The target is large ribosomal subunit protein mL53 from Synchytrium, possibly a single domain of it: MLKFIEKVTVRSSPSVRSARTFLDSLYPDKNRAQNPKCVISVNISDSIETPSIEVIYKDKKSIKLDPSSMSAAEILKDINQHSRKLQMMEDINAS

The starting binder is a nanobody (VHH), numbered sequentially along its chain: QVQLQESGGGLVQAGGSLRLSCKASGITSSIRIMTWYRQAPGKERELVALIVGSDLAHTVDSVKGRFTISRDNVQNTVYLEMNNLKPEDTAVYYCNAFDSRRYRDYWGQGTQVTVSS

In silico complex, binder last:
Amino acid sequence: MLKFIEKVTVRSSPSVRSARTFLDSLYPDKNRAQNPKCVISVNISDSIETPSIEVIYKDKKSIKLDPSSMSAAEILKDINQHSRKLQMMEDINAS
Amino acid sequence: QVQLQESGGGLVQAGGSLRLSCKASGITSSIRIMTWYRQAPGKERELVALIVGSDLAHTVDSVKGRFTISRDNVQNTVYLEMNNLKPEDTAVYYCNAFDSRRYRDYWGQGTQVTVSS
Repeated sequence: MLKFIEKVTVRSSPSVRSARTFLDSLYPDKNRAQNPKCVISVNISDSIETPSIEVIYKDKKSIKLDPSSMSAAEILKDINQHSRKLQMMEDINAS
Repeated sequence: QVQLQESGGGLVQAGGSLRLSCKASGITSSIRIMTWYRQAPGKERELVALIVGSDLAHTVDSVKGRFTISRDNVQNTVYLEMNNLKPEDTAVYYCNAFDSRRYRDYWGQGTQVTVSS
């Protein structure tokens, strides 16, 4: 998941379970080892009214997702869509 | 069954330090997020610090630089080191474990921290 990602910012209240579940999905050492330079910024606070998950890819594309209206699986699906495109482009260029 | 027990609370003068412990049992691999909350008299329970696994730690702005969350996975214990304590830090502190697979929060019974001026 993190291979082509420069930064992930998780900003949410703790009541938004999909945001906490997404944050948990980033933790397996395998994901972090793919890109140890990926910055993961976490801001979980009761004062946050408008939750967001922002992803900045290495090609500088960014997306911003609303975890209050999305499941963790939907969040991962959207994030992985651009990563798959970048993987295809990398594979073409290596040939 | 997940069980959490907090300890280390007490009475301390302003500027002092305390270290809270949360001993966990029944932890499964789907429980990576551990959190300290606090509740002052007459106020809503609020998140203070969160750790994912043993190394992705976050503290809220009001305690940033004064509180540090850490975790010992061998002993299944989460710590909250509280330095430069202020009277407004007076609260019952609760340990929380989040099971991401079951979408379930588990709570300890709390430990009282009282900071006198």

All structures and effects on binding below come from a prediction model, so they are plausible estimates and not measurements.

## Variant 1: R32A

Binder Arg32, in CDR1, lies against target Asp24 and Tyr27 and forms a salt bridge with Asp24. Replacing it with alanine is predicted to be deleterious. Ala32 still touches Asp24, but the salt bridge and the Tyr27 contact are gone, and binder Leu47 loses target Ile44. A methyl group probably lacks both the reach and the charge that suit this part of the target helix. The starting design remains the parent.

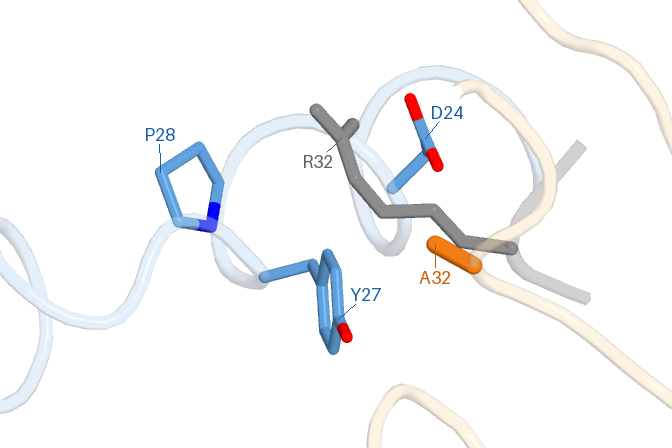
R32A beside target Asp24, Tyr27 and Pro28, with the old side chain in gray, the new one in orange and target residues in blue. Only one of the repeated predictions is pictured each time, with dashes for its possible hydrogen bonds; the description keeps to bonds found in a majority of the models.

## Variant 2: S54G

Binder Ser54, in CDR2, only grazes target Tyr27. Glycine here is predicted to be neutral. Gly54 makes a backbone hydrogen bond to Tyr27, a gain that may be offset by the added flexibility of the loop. The mutation is not kept.

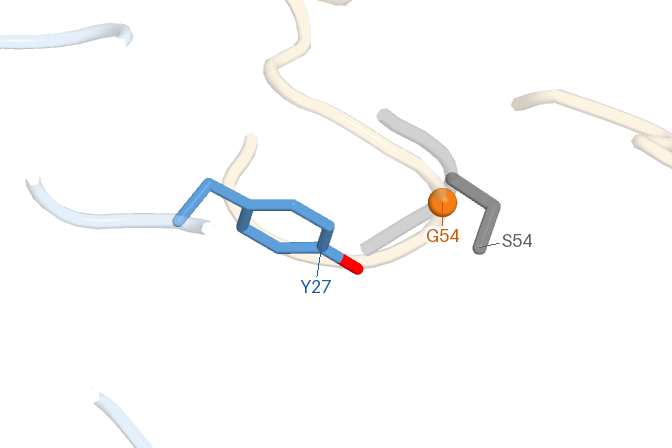
S54G with target Tyr27.

## Variant 3: S100A

In CDR3, binder Ser100 rests on target Thr21 and Asp24 and hydrogen-bonds to Asp24. With alanine in its place, the modelled interface improves.

Ala100 touches the same residues without the hydrogen bond. Elsewhere, binder Leu56 gains target Ile40, while binder Val52 loses target Leu23. A hydroxyl must shed water to enter an interface, and this one may not have repaid that cost. S100A is carried forward into the new parent.

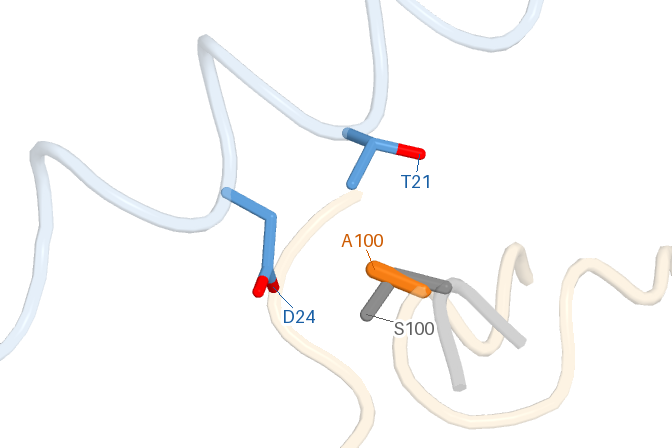
S100A with target Thr21 and Asp24.

## Variant 4: L50I

Binder Leu50, in CDR2, contacts Ile44 on a target strand. The change to isoleucine is predicted to be harmless, though it brings no gain. Ile50 keeps that contact, and binder Val52 regains target Leu23. Binder His58 trades its hydrogen bond to the backbone of target Ile44 for one to Asn43. These small exchanges appear to cancel, and the parent keeps leucine.

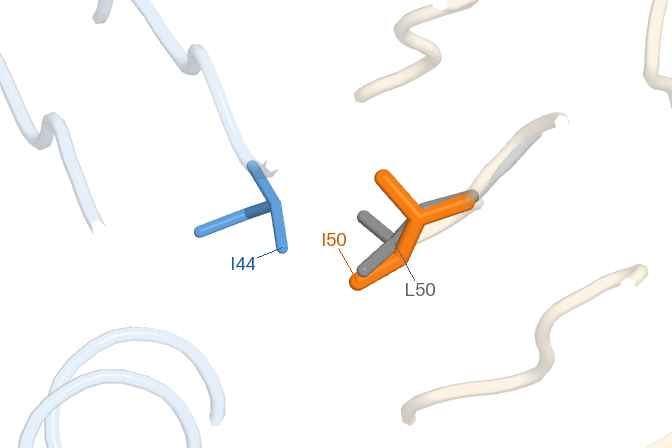
L50I with target Ile44.

## Variant 5: I33N

Binder Ile33, in CDR1, sits against Arg20 and Asp24 on the target helix. When it becomes asparagine, the modelled interface deteriorates sharply.

Asn33 only brushes target Arg20, Leu23 and Asp24, and the nanobody shifts. Binder Leu47 loses target Pro14 and its backbone hydrogen bond to target Asp46, and binder Leu50 leaves target Ile44, which binder Tyr37 now touches. Binder Glu44 ends up against the like-charged target Asp46. A polar amide is probably a poor substitute for a hydrocarbon side chain that helps seat the binder. The parent is unchanged.

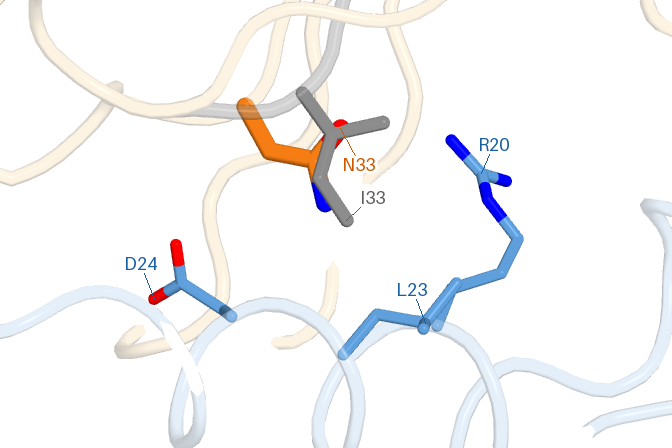
I33N with target Arg20, Leu23 and Asp24.

## Variant 6: G53I

Binder Gly53, in CDR2, has no side chain and no consistent contact with the target. Introducing isoleucine is predicted to be beneficial.

Ile53 lies against target Tyr27. Binder Ile33 and Val52 both gain target Leu23, although binder Leu50 draws away from target Ile44. The likely benefit is nonpolar cover for the tyrosine ring, together with a closer fit around Leu23. The parent is now S100A/G53I.

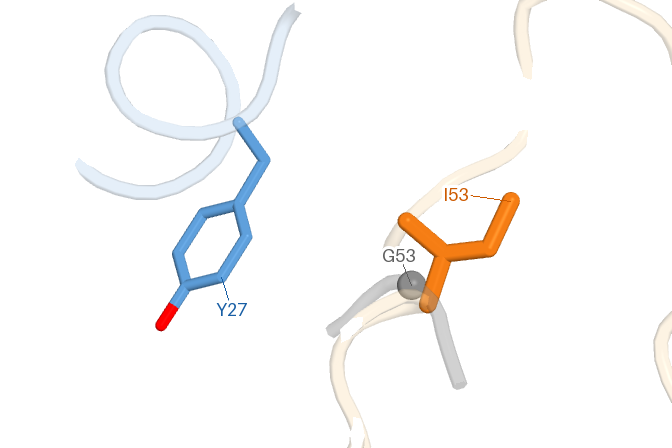
G53I with target Tyr27.

## Variant 7: L50I

The L50I mutation is tried again, now with Ile53 present and binder Leu50 making only glancing contact with target Leu23 and Ile44. In this setting it is predicted to be strongly deleterious.

Ile50 reaches target Ile44, and binder His58 gains a hydrogen bond to target Asn43. However, binder Ile33 and Val52 lose target Leu23, and binder Arg32 loses its packing against target Asp24. Isoleucine may favor the strand at the expense of the helix, a trade that seems to become costly once Ile53 has tightened the helix side. Leu50 stays.

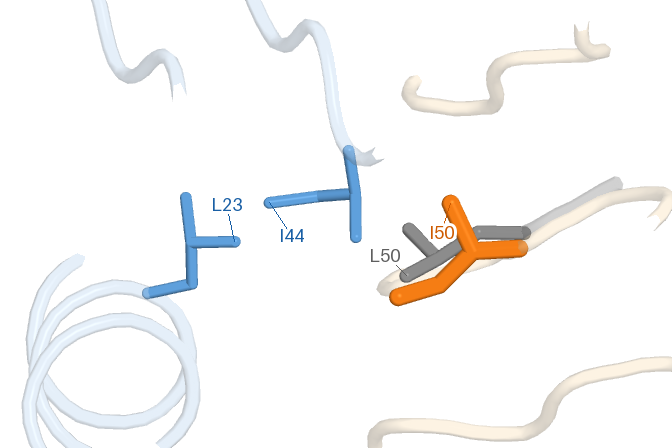
L50I with target Leu23 and Ile44.

## Variant 8: H58Y

Binder His58, in CDR2, lies along target Val42, Asn43 and Ile44 and hydrogen-bonds to the backbone of Val42 and Ile44. Tyrosine at this position is predicted to be very harmful. The model no longer places the binder with confidence, so new contacts cannot be read. The compact imidazole can both donate and accept hydrogen bonds, and the longer phenol probably cannot meet the strand's backbone in the same way. The parent keeps histidine.

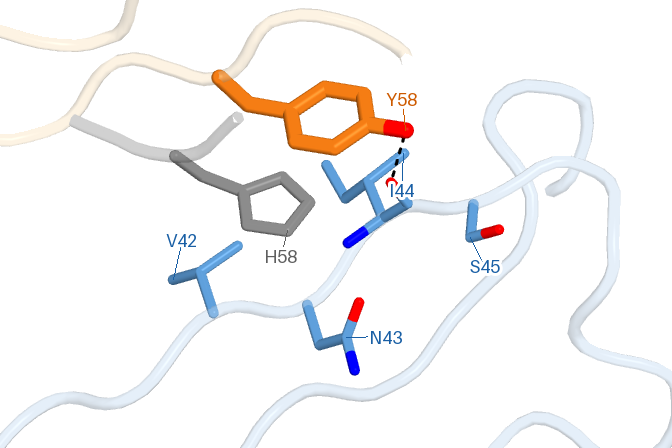
H58Y with target Val42, Asn43, Ile44 and Ser45.

## Variant 9: S30T

Binder Ser30, in CDR1, is at the fringe of the interface and scarcely reaches target Asp24. With threonine, the modelled interface is essentially unchanged. Thr30 is just as marginal, so its extra methyl group apparently finds nothing to engage. The mutation is not carried forward.

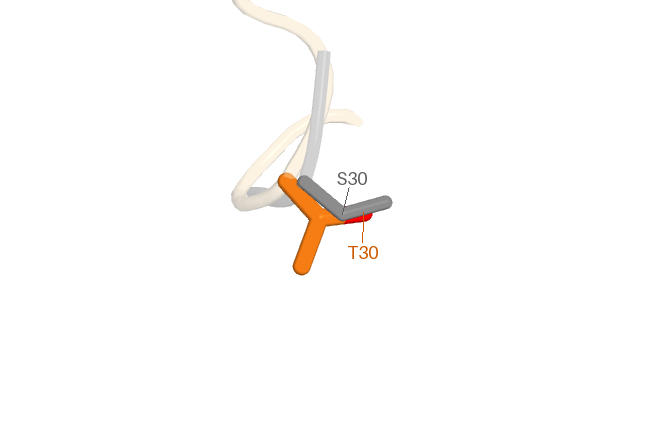
S30T, with no target residue near enough to be drawn.

## Variant 10: I33F

In the current parent, binder Ile33 fits against target Arg20, Leu23 and Asp24. The modelled interface deteriorates markedly when phenylalanine takes its place.

Phe33 keeps Arg20 and Leu23 but loses Asp24. Binder Val52 loses target Leu23 and binder Arg32 loses target Pro28, while binder Leu50 regains target Ile44. Together with I33N, this suggests that shape matters as well as hydrophobicity, since the bulky ring seems to disturb the neighboring side chains. Ile33 is retained.

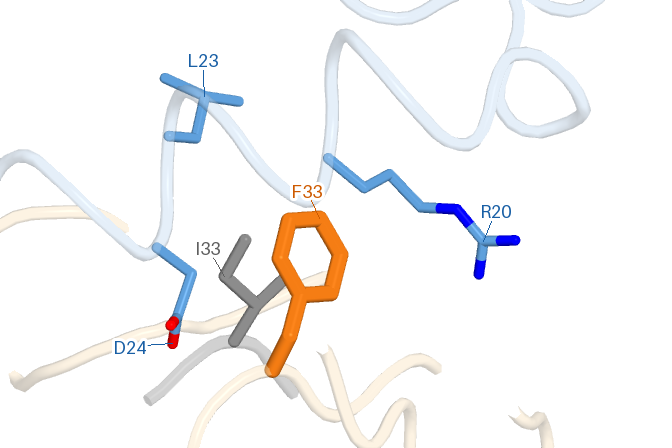
I33F with target Arg20, Leu23 and Asp24.

## Variant 11: D105S

Binder Asp105, in CDR3, forms salt bridges with target Arg17 and Arg20. Mutation to serine is predicted to be highly deleterious. No reliable binding pose emerges. A short, neutral side chain cannot balance these arginines, and that charge pairing probably anchors CDR3 to the helix. The parent stays as it is.

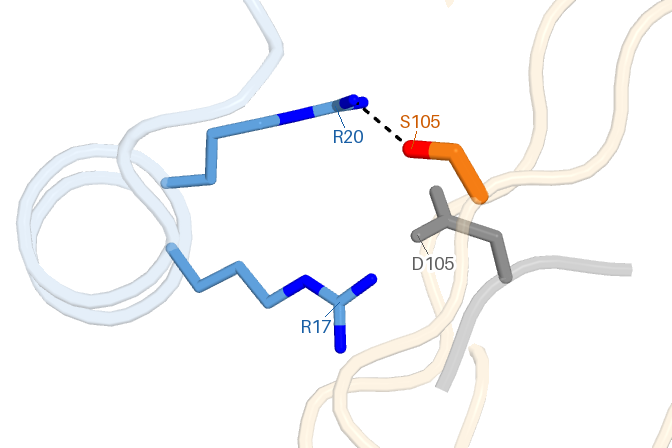
D105S with target Arg17 and Arg20.

## Variant 12: L56E

Binder Leu56, in CDR2, spans target Tyr27 on the helix and Val42 on the strand. Glutamate here is predicted to be severely harmful.

Glu56 keeps Tyr27 and forms a salt bridge with the target's Arg32, but it loses Val42 and the binder moves. Binder Ile33 slides from target Arg20 toward Tyr27, binder Leu47 loses target Pro14 and Asp46, and binder Tyr37 meets target Ile44. Binder Glu44 again approaches the like-charged target Asp46. The new salt bridge apparently cannot replace a nonpolar link between helix and strand, and the variant is dropped.

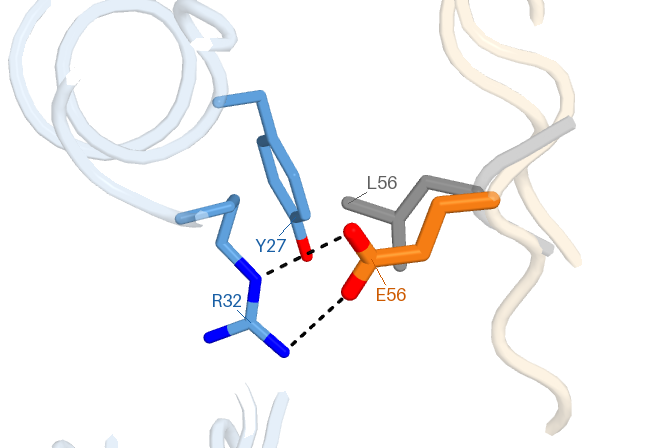
L56E with target Tyr27 and Arg32, the old binder laid onto the new pose.

## Variant 13: I33E

Binder Ile33, in contact with target Arg20, Leu23 and Asp24, is next changed to glutamate. A large deleterious effect is predicted, and the binder's placement becomes uncertain. Although Arg20 might offer a charge partner, the carboxylate would also lie near acidic Asp24 and nonpolar Leu23. Like asparagine and phenylalanine, glutamate probably fails to supply the compact aliphatic surface that suits this spot. The parent keeps Ile33.

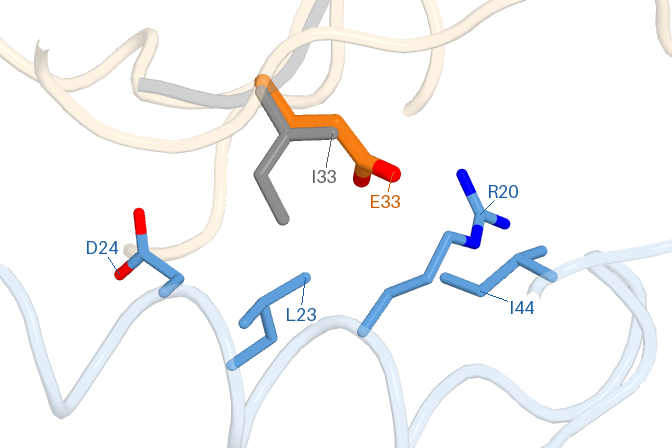
I33E with target Arg20, Leu23, Asp24 and Ile44, the variant laid onto the earlier design's pose.

## Variant 14: A100S

Binder Ala100 touches target Thr21 and Asp24, and this mutation restores the original serine. The modelled interface deteriorates substantially.

Ser100 keeps those contacts and recovers the hydrogen bond to Asp24, while binder Arg32 loses target Pro28. The direction agrees with variant 3 and again suggests that the hydroxyl costs more than its bond returns, but the contacts do not explain the size of the effect. Alanine stays.

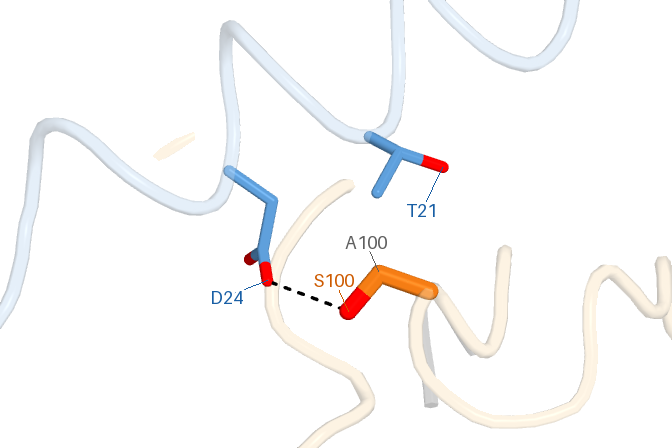
A100S with target Thr21 and Asp24.

## Variant 15: D105Y

Tyrosine replaces binder Asp105, the salt-bridge partner of target Arg17 and Arg20. The change is predicted to be strongly harmful, and the model settles on no trustworthy pose. An aromatic ring can stack against arginine in principle, but here the large neutral residue does no better than small neutral serine. The loss of negative charge is the likely common cause, and Asp105 is kept.

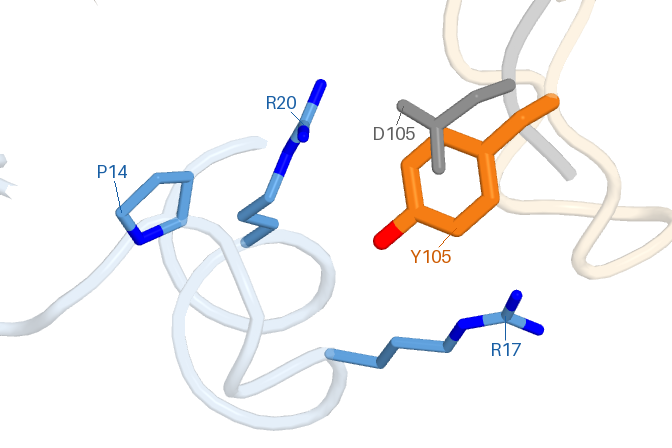
D105Y with target Pro14, Arg17 and Arg20.

## Variant 16: F98L

Binder Phe98, in CDR3, lies against target Arg17 and Arg20. With leucine, the modelled interface deteriorates greatly. The complex is too uncertain for new contacts to be assigned. Leucine is hydrophobic but lacks a flat aromatic face, which probably supports the arginine side chains and may add cation–π attraction. The parent retains phenylalanine.

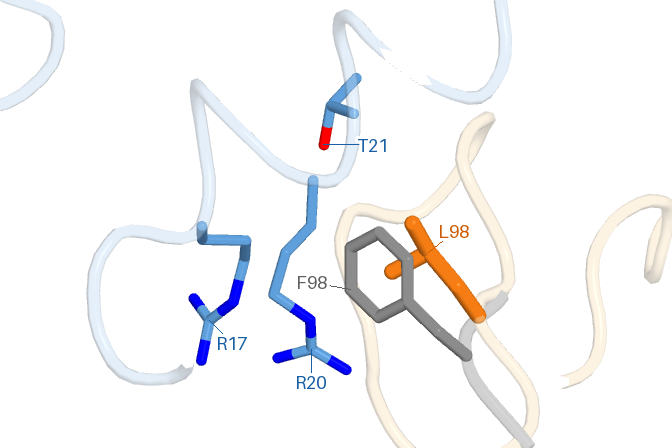
F98L with target Arg17, Arg20 and Thr21.

## Variant 17: D55I

Binder Asp55, in CDR2, formed a salt bridge with the target's Arg32 in the starting design but has no stable target contact in the current parent. Isoleucine here is predicted to be helpful.

Ile55 settles against target Tyr27, joining binder Val52, Ile53 and Leu56. Exchanging an unpaired charge for more nonpolar cover on the ring is the probable reason. D55I is carried forward.

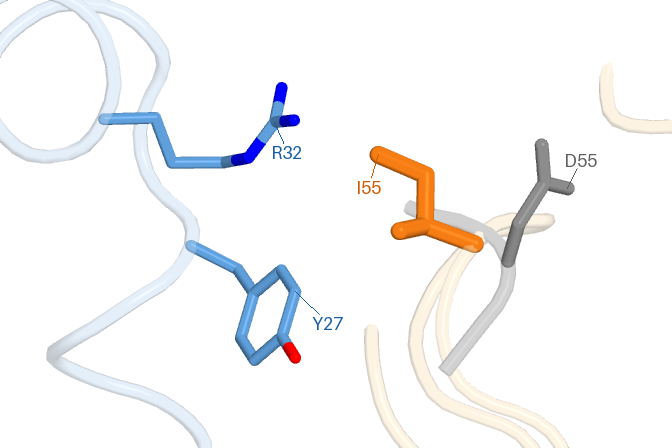
D55I with target Tyr27 and Arg32.

## The final design

The best design is G53I/D55I/S100A, whose interface is modelled with confidence and predicted to be much better than that of the starting nanobody.

Its sequence is: QVQLQESGGGLVQAGGSLRLSCKASGITSSIRIMTWYRQAPGKERELVALIVISILAHTVDSVKGRFTISRDNVQNTVYLEMNNLKPEDTAVYYCNAFDARRYRDYWGQGTQVTVSS

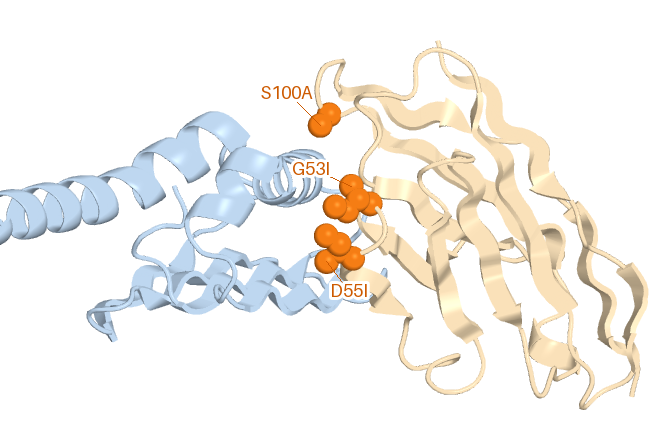
The whole final complex, with the target in pale blue, the binder in pale orange and the side chains that differ from the start as orange spheres.

## What the target wants from a binder

Around target Arg17 and Arg20, the predictions favor a negative charge at binder position 105 and an aromatic ring at 98, with binder Tyr103 also contacting Arg17. Further along the helix, they favor isoleucine at 33 against target Arg20, Leu23 and Asp24, arginine at 32 to pair with Asp24, and alanine over serine at 100. Target Tyr27 is best met by aliphatic side chains, supplied by binder Val52, Ile53, Ile55 and Leu56.

On the strand side, the predictions favor leucine at 56 to reach target Val42, histidine at 58 to bond with the backbone, and leucine at 50 once Ile53 is present. Framework Tyr37 and Leu47 cover target Pro14, though neither is varied here. The changes tried at binder positions 30 and 54 make little difference.

The changes to avoid, by these predictions, are removing the charge at 32 or 105, putting a polar or bulky residue at 33, and replacing the ring at 98 or enlarging the one at 58. A new hydrogen bond or salt bridge is no guarantee of improvement, as Ser100 and Glu56 show. The model prefers snug nonpolar contact with the helix while the key polar anchors stay in place.